Interviewer: The target is the lipid asymmetry maintenance protein MlaB, from Enterobacteriaceae: MSASLRWARQGETLNLEGVLEEQTLRPLWDARAEVSRDLRYIALQGLERVDTAGLALLVHLVALASSSGQSVTISGVSPSLQTLARLYNLPSGAFPTDGL

The starting nanobody is: EVQLLESGGGEVQPGGSLRLSCAASGFIFEFNDMSWYRQAPGKQREWVSTIEIFGDTEYAESVKGRFTISRDNAKNTLYLQMSSLRAEDTAVYYCAKTSSLGGGNYGRPSAVDYWGQGTLVTVKP

Modelled complex:
């Protein structure tokens, strides 16, 4: 079993699985232009752990997709990630969850 | 191969100003909270200031109103603007890459992933 980050695009959705942390996120960051193209949904149900660097990456992906005119929604946000995002007092458009 | 290279230290008269810089490499700078610490002769290293990944700042009480932390993510550089310097500010100042703990609770060395080499600031008596 890999202790790494995995992702896949399914249409306009990016699904993330595994660990999104500083030591795992570089391949996704390097692919950011490709993965953000026509992106509308980021699904996090498969994530086991996310750290501060992971949160920063998600915010940047949203911003990148938004700069091309897409509205992005993040789903499957864990309680720990919700808590982390609140600690940074993000503006509402930076981490657009579905409100749950 | 994380590198943190401080510069800008030197001697200054009381009431003077200095600007410290820290050039960072080997990691994604903008994904990390960054901090300054200092260590005076014969004392333990103490937290000075932190700037978070999205720009929020925090300061030790002893430096509030006199020191300003900032970052330039495009240049991978952390700054500390010091003014109204006092003799008790004499110390080696360290740039620090802070571990991913979230929030403004970086007042302990165990929260630091990597230290710079330090730059000496001497405020003459």
């Amino acid at each position: 079993m890999s202790a790494s980050l995995r992702w896949a695009r399914q249409g306009e959705t990016l699904n993330l699985e595994g660990v999104l942390e500083e030591q795992t996120l570089r391949p996704l960051w390097d692919a950011r232009a490709e993965v953000s193209r026509d992106l509308r949904y980021i699904a996090l149900q498969g994530l086991e752990r996310v750290d501060t660097a992971g949160l920063a990456l998600l915010v940047h992906l949203v911003a990148l997709a938004s700069s091309s005119g897409q509205s992005v929604t993040i789903s499957g946000v864990s309680p720990s990630l919700q808590t982390l995002a609140r600690l940074y007092n993000l503006p509402s458009g930076a981490f657009p969850t579905d409100g749950l | 191969e994380v590198q943190l290279l401080e510069s800008g230290g030197g001697e200054v008269q009381p009431g003077g100003s200095l600007r410290l810089s820290c050039a960072a490499s080997g990691f994604i700078f903008e994904f990390n909270d960054m901090s300054w610490y200092r260590q005076a002769p014969g004392k333990q290293r103490e937290w000075v200031s932190t700037i978070e990944i999205f720009g929020d700042t925090e300061y030790a009480e002893s430096v509030k109103g006199r020191f300003t932390i900032s970052r330039d993510n495009a240049k991978n550089t952390l700054y500390l603007q010091m003014s109204s310097l006092r003799a008790e500010d004499t110390a080696v100042y360290y740039c620090a890459k802070t571990s991913s703990l979230g929030g403004g609770n970086y007042g302990r060395p165990s929260a630091v992933d990597y230290w710079g080499q330090g730059t000496l600031v001497t405020v003459k008596p």

Designer: Every structure and every effect on binding here is computed, not measured.

Interviewer: Numbering sequentially along each chain, what does I28E/F31S/N32S do in the binder's CDR1?

Designer: The modelled interface deteriorates sharply. Originally, I28 rests against the target's R26 and W29, F31 sits among its L25, W29, A53, A56, L57 and H60, and N32 hydrogen-bonds to its E22. The mutant cannot be placed reliably. Stripping hydrophobic side chains from a largely nonpolar patch is a likely cause, though the substitutions cannot be judged separately.

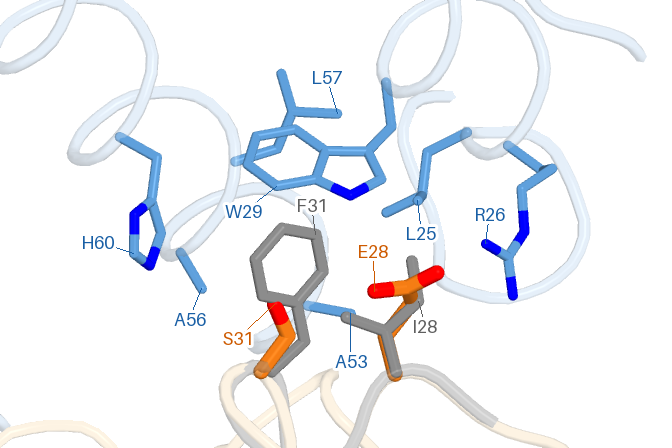
F31S and I28E on the earlier pose near target R26, W29 and L57, with old side chains gray, new ones orange and target residues blue. Throughout, dashed lines are the polar contacts of just the one model drawn; the description keeps to bonds found in a majority of the models.

Interviewer: What about G103L, in CDR3 of the starting design?

Designer: Predicted affinity is essentially unchanged. The glycine has no lasting contact, while leucine reaches the target's L87. Two leucines suit each other, but this contact alone brings no clear gain, so the starting design stays.

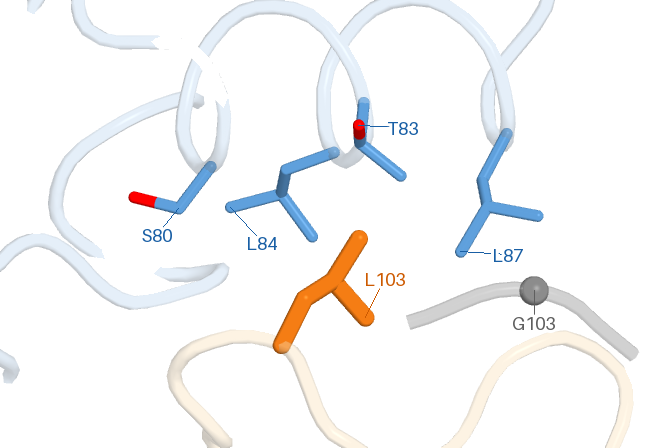
G103L on the new pose, near target T83, L84 and L87.

Interviewer: And that substitution as part of N32L/E58D/G103L?

Designer: This mutant comes out ahead in the prediction and becomes the best design so far. Binder position 32 trades its hydrogen bond to target E22 for packing against it, L103 again meets target L87, and position 58 in CDR2 has no steady contact either way. The binder's unchanged S100 also gains hydrogen bonds to target D51 and T52, including a backbone-to-backbone link with T52. Since G103L alone is neutral, the gain presumably needs at least one of the other substitutions, perhaps to help CDR3 settle.

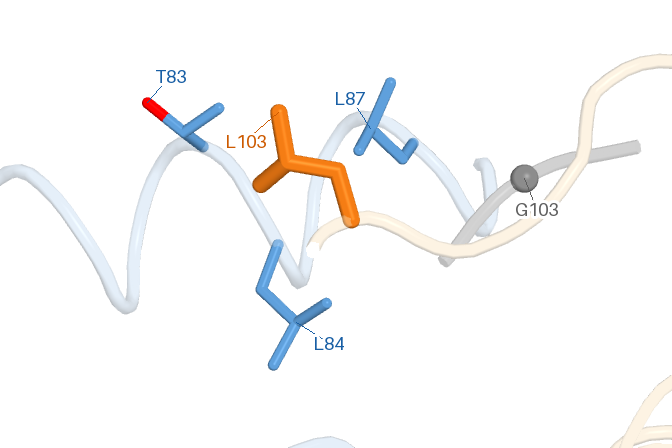
G103L on the new pose, beside target T83, L84 and L87.

Interviewer: Building on that, how does L32V/F54S/Y106K fare?

Designer: Predicted affinity falls steeply. Beforehand, L32 touches target E22, and F54 in CDR2 lies against the target's A56, V59, Y88 and L90. Y106 in CDR3 leans on target L87 and hydrogen-bonds to the backbone of L87 and Y88. Afterwards there is no dependable pose. Losing both aromatic rings probably removes much nonpolar packing, but no single substitution can be blamed.

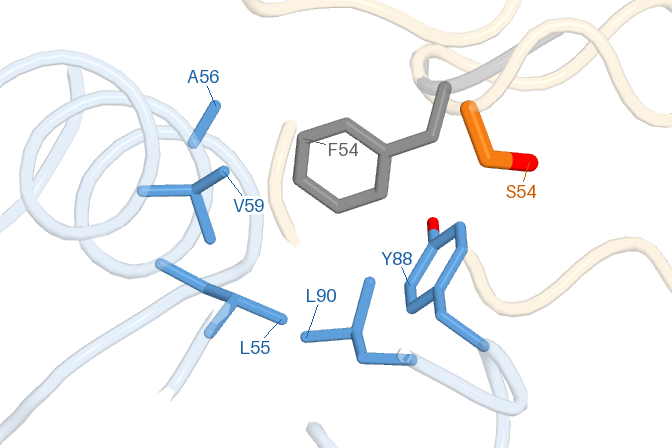
F54S on the earlier pose, among target A56, V59, Y88 and L90.

Interviewer: What does F31M do alone?

Designer: It makes the nanobody far less likely to bind, by the model. F31 fills the helical patch around the target's W29, A56 and L57, and with methionine the binder finds no convincing placement. Methionine is hydrophobic too, so I infer that this site needs the broad, rigid shape of a ring.

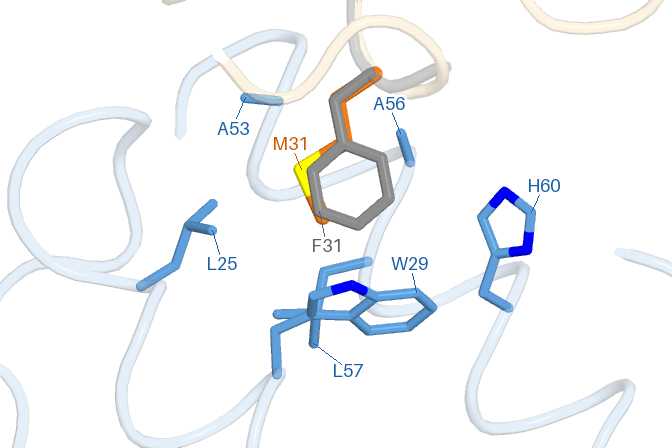
F31M on the earlier pose, with target L25, W29, A56, L57 and H60.

Interviewer: And F54Y?

Designer: That is predicted to diminish binding greatly. The phenylalanine's contacts with target A56, V59, Y88 and L90 give way to an uncertain pose. Tyrosine adds only a hydroxyl, which suggests that this nonpolar site lacks either room or a hydrogen-bond partner for it.

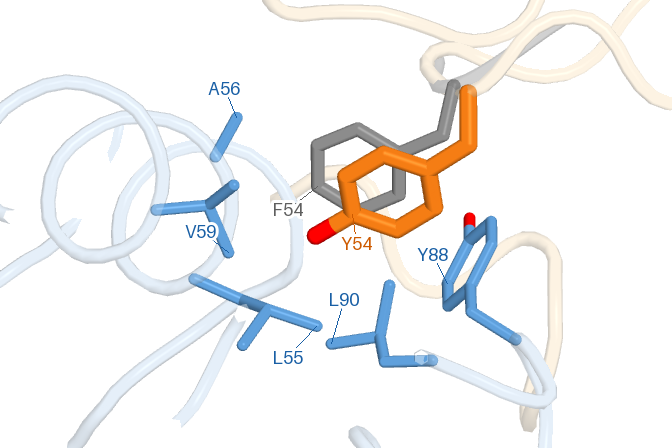
F54Y on the earlier pose, with target A56, V59, Y88 and L90.

Interviewer: What happens with L32Q/K97H/S100R?

Designer: It comes out behind in the prediction. Binder L32's packing and K97's salt bridge, both with target E22, disappear. S100's hydrogen bonds to target E22, D51 and T52 are replaced by an arginine that only grazes target S67. The binder shifts, also separating its F54 from target A56 and its L103 from target L87. All the replaced residues meet E22, so disruption there is a plausible shared cause.

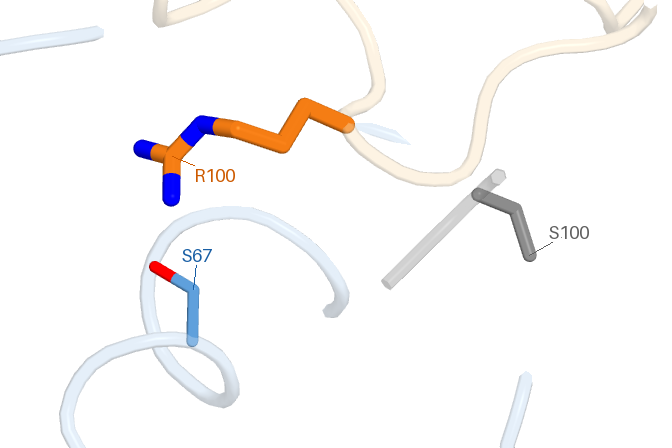
S100R on the new pose, near target S67.

Interviewer: Back in CDR1, what about I28A?

Designer: The modelled interface deteriorates badly. Isoleucine lies against the target's R26 and W29, whereas alanine holds no contact and the binder adopts another pose. A methyl group is probably too short to reach the tryptophan ring and the arginine's aliphatic stem.

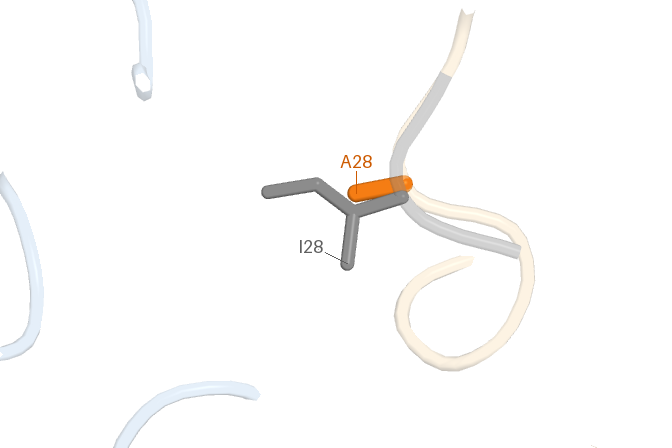
I28A on the new pose, with no target residue close enough to draw.

Interviewer: How does D33Y turn out?

Designer: Predicted affinity drops a long way. The binder's D33 both touches and hydrogen-bonds to target Y88, and the mutant has no trustworthy pose. A small carboxylate is a good partner for a tyrosine hydroxyl, and a bulky ring may break that pairing while crowding the site.

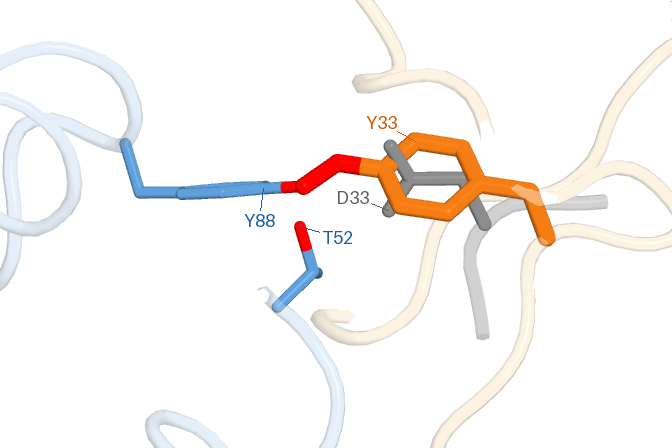
D33Y beside target T52 and Y88.

Interviewer: And S100G/L103G/Y106F, all in CDR3?

Designer: By the model, this mutant is much less likely to bind. The glycines lose S100's hydrogen bonds and L103's contact with target L87. Binder residue 106 leaves the target's L87 and Y88 and, in a different pose, lies against its H60 and A63. Lost contacts and a floppier loop could both contribute.

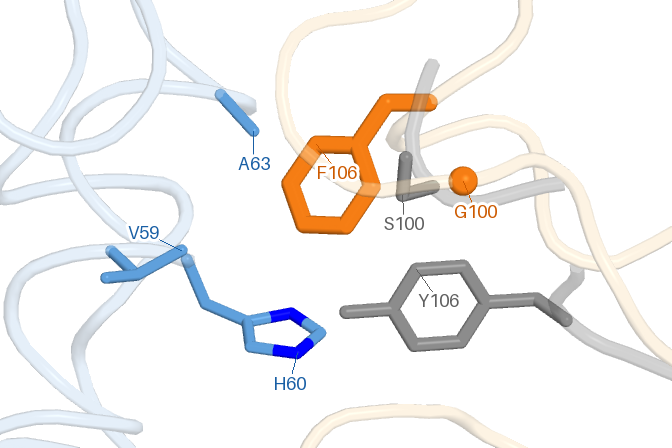
Y106F and S100G on the new pose, with target V59, H60 and A63.

Interviewer: What does L101R do in the same loop?

Designer: It is predicted to boost binding, and joins N32L/E58D/G103L in the best design so far. Leucine only brushes the target's D51, while arginine forms a salt bridge with its E21. The new positive charge also lies near target R49, but the attraction apparently outweighs that repulsion.

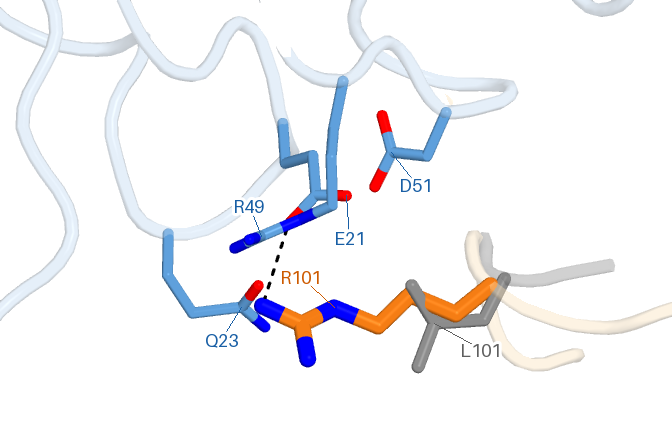
L101R among target E21, Q23, R49 and D51.

Interviewer: Next door, what about S100A?

Designer: The prediction is about level, so serine stays. Alanine gives up the hydrogen bonds to target E22 and D51, but keeps the packing against D51 and the backbone hydrogen bonds to target T52. The hydroxyl therefore seems dispensable, and a close backbone approach may matter more.

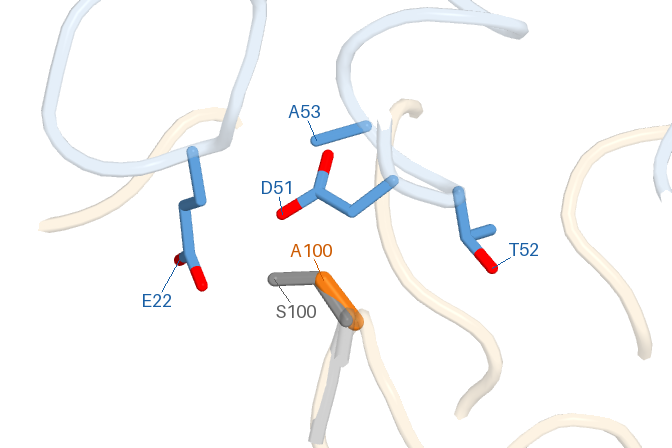
S100A with target E22, D51, T52 and A53.

Interviewer: And G102A?

Designer: The modelled interface improves, making this the best design so far. Neither residue has a steady contact with the target, so direct contacts do not explain it. Elsewhere, binder L103 gains packing against target D51, and binder F54 loses it with target Y88. Alanine may restrict the loop to a useful shape, but that is conjecture.

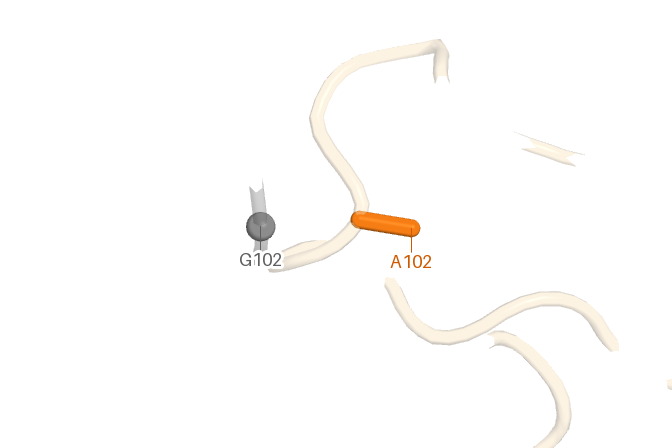
G102A, with no target residue near enough to be shown.

Interviewer: How does I28E behave by itself on that design?

Designer: Predicted affinity falls. Glutamate still lies against target R26 and even forms a salt bridge with it, but the contact with target W29 is gone. As with alanine, the result suggests that nonpolar bulk against the tryptophan matters, and a charge pair does not appear to replace it.

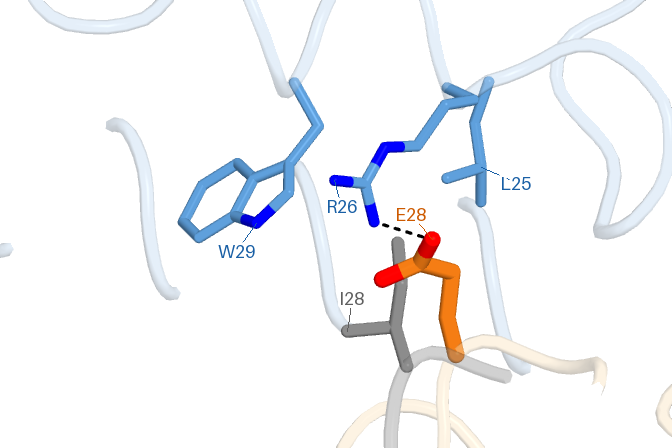
I28E beside target L25, R26 and W29.

Interviewer: What about F31S/K97R/S100Q?

Designer: It comes out far behind in the prediction. With no reliable pose, I can only say what is replaced: the ring beside target W29, the lysine paired with target E22, and the small residue against target D51 and T52. Given F31M, losing the ring may be enough, but this mutant does not isolate it.

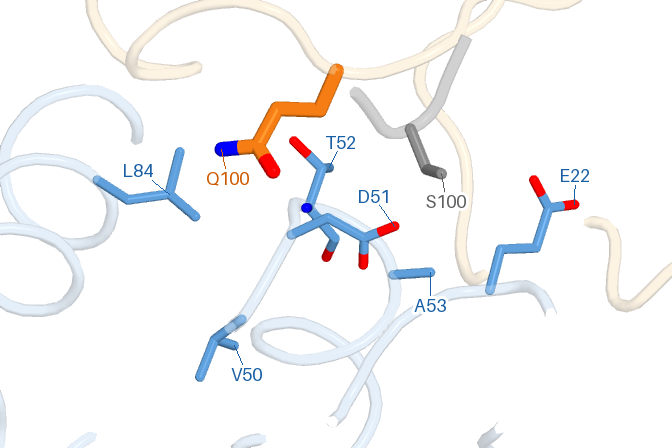
S100Q on the earlier pose, near target E22, D51 and T52.

Interviewer: And L32P/D56N/S100D?

Designer: The modelled interface deteriorates severely. Proline loses L32's contact with target E22, and N56 in CDR2 loses a faint touch on target Y88 and N89. D100 contacts and hydrogen-bonds to target T52, but lacks the former backbone bonds and puts a negative charge beside target D51. The binder's E52 also leaves target Y88, and its I53 leaves target T52 and A56, although its F54 regains Y88. Charge repulsion and a proline-distorted CDR1 are both plausible causes.

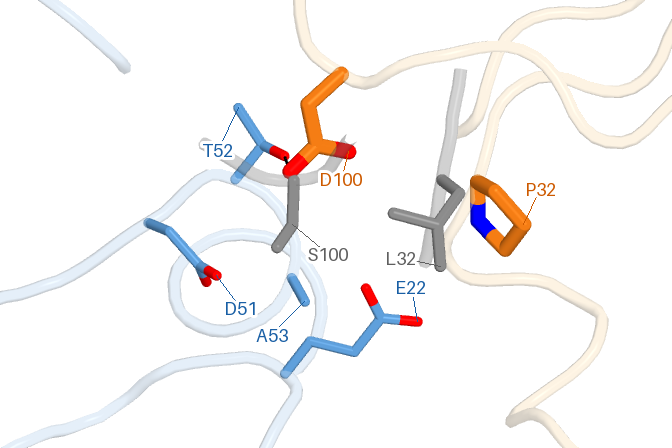
S100D and L32P with target E22, D51, T52 and A53.

Interviewer: What does F54L do?

Designer: Predicted binding hardly moves, and phenylalanine is retained. Leucine keeps the contacts with target V59 and L90 while losing A56. Taken with the tyrosine and serine mutants, this suggests that the position needs a sizeable, wholly nonpolar side chain, which need not be aromatic.

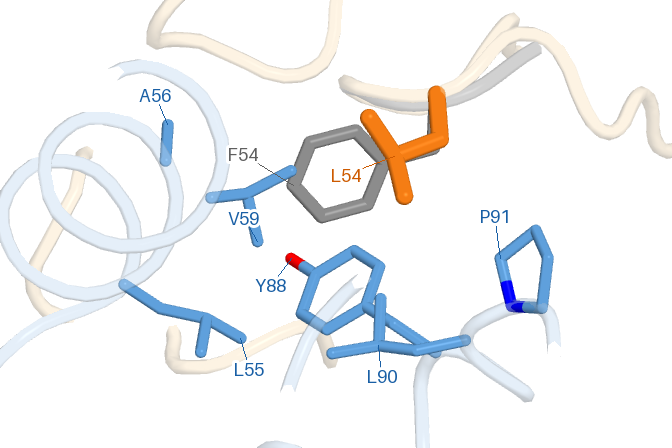
F54L among target A56, V59, Y88 and L90.

Interviewer: How about K97A?

Designer: The nanobody becomes far less likely to bind, by the model. Its salt bridge to target E22 vanishes, alanine makes no replacement contact, and the pose changes. The binder's D113 also sits near E22, so the lysine may both anchor the loop and offset repulsion between those acids.

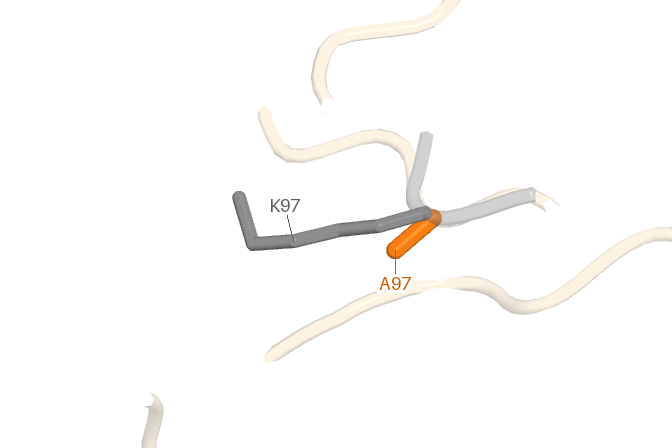
K97A on the new pose, with no target residue within drawing range.

Interviewer: And D33F?

Designer: Predicted affinity falls heavily. The aspartate's hydrogen bond to target Y88 is impossible for phenylalanine's side chain, and no convincing pose emerges. Tyrosine fares similarly, so this spot seems to favor a small polar partner over a ring.

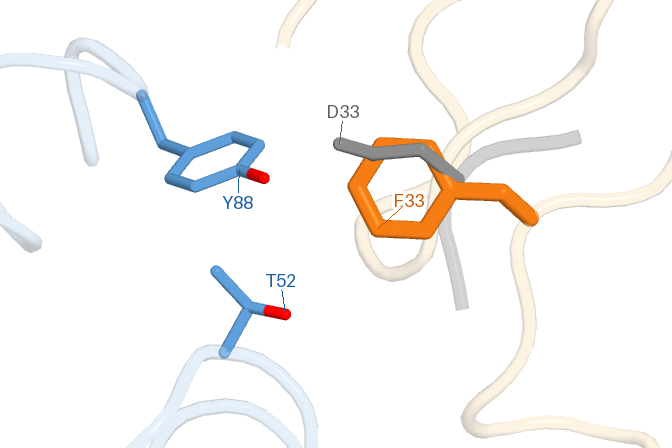
D33F next to target T52 and Y88.

Interviewer: Which design is best overall?

Designer: The one carrying N32L/E58D/L101R/G102A/G103L. It comes out far ahead of the start in the prediction, with a confidently modelled interface.

Its sequence is: EVQLLESGGGEVQPGGSLRLSCAASGFIFEFLDMSWYRQAPGKQREWVSTIEIFGDTDYAESVKGRFTISRDNAKNTLYLQMSSLRAEDTAVYYCAKTSSRALGNYGRPSAVDYWGQGTLVTVKP

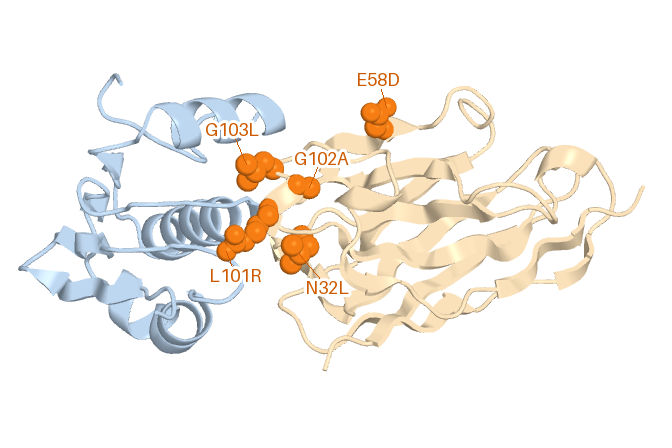
The whole final complex, with the target pale blue, the binder pale orange and side chains that differ from the start as orange spheres.

Interviewer: So what does this target want from a binder?

Designer: The predictions favor well-fitted nonpolar side chains against its helices. That means binder I28 against target R26 and W29, the F31 ring in the patch around target W29 and L57, and phenylalanine or leucine at 54 against target V59 and L90. Around these, they favor specific polar pairs: binder D33 with target Y88, K97 with target E22, and R101 with target E21.

In CDR3, they favor serine or alanine at 100, with its backbone bonded to target T52, and alanine over glycine at 102. Binder L32 against target E22, and L103, which ends up against target D51 and L84, are supported only as part of a combination.

They disfavor shrinking or charging binder position 28, methionine at 31, aromatic rings at 33, a hydroxyl on the ring at 54, and removing the charge at 97. Large or acidic residues at 100 also look risky, although they appear only alongside other substitutions.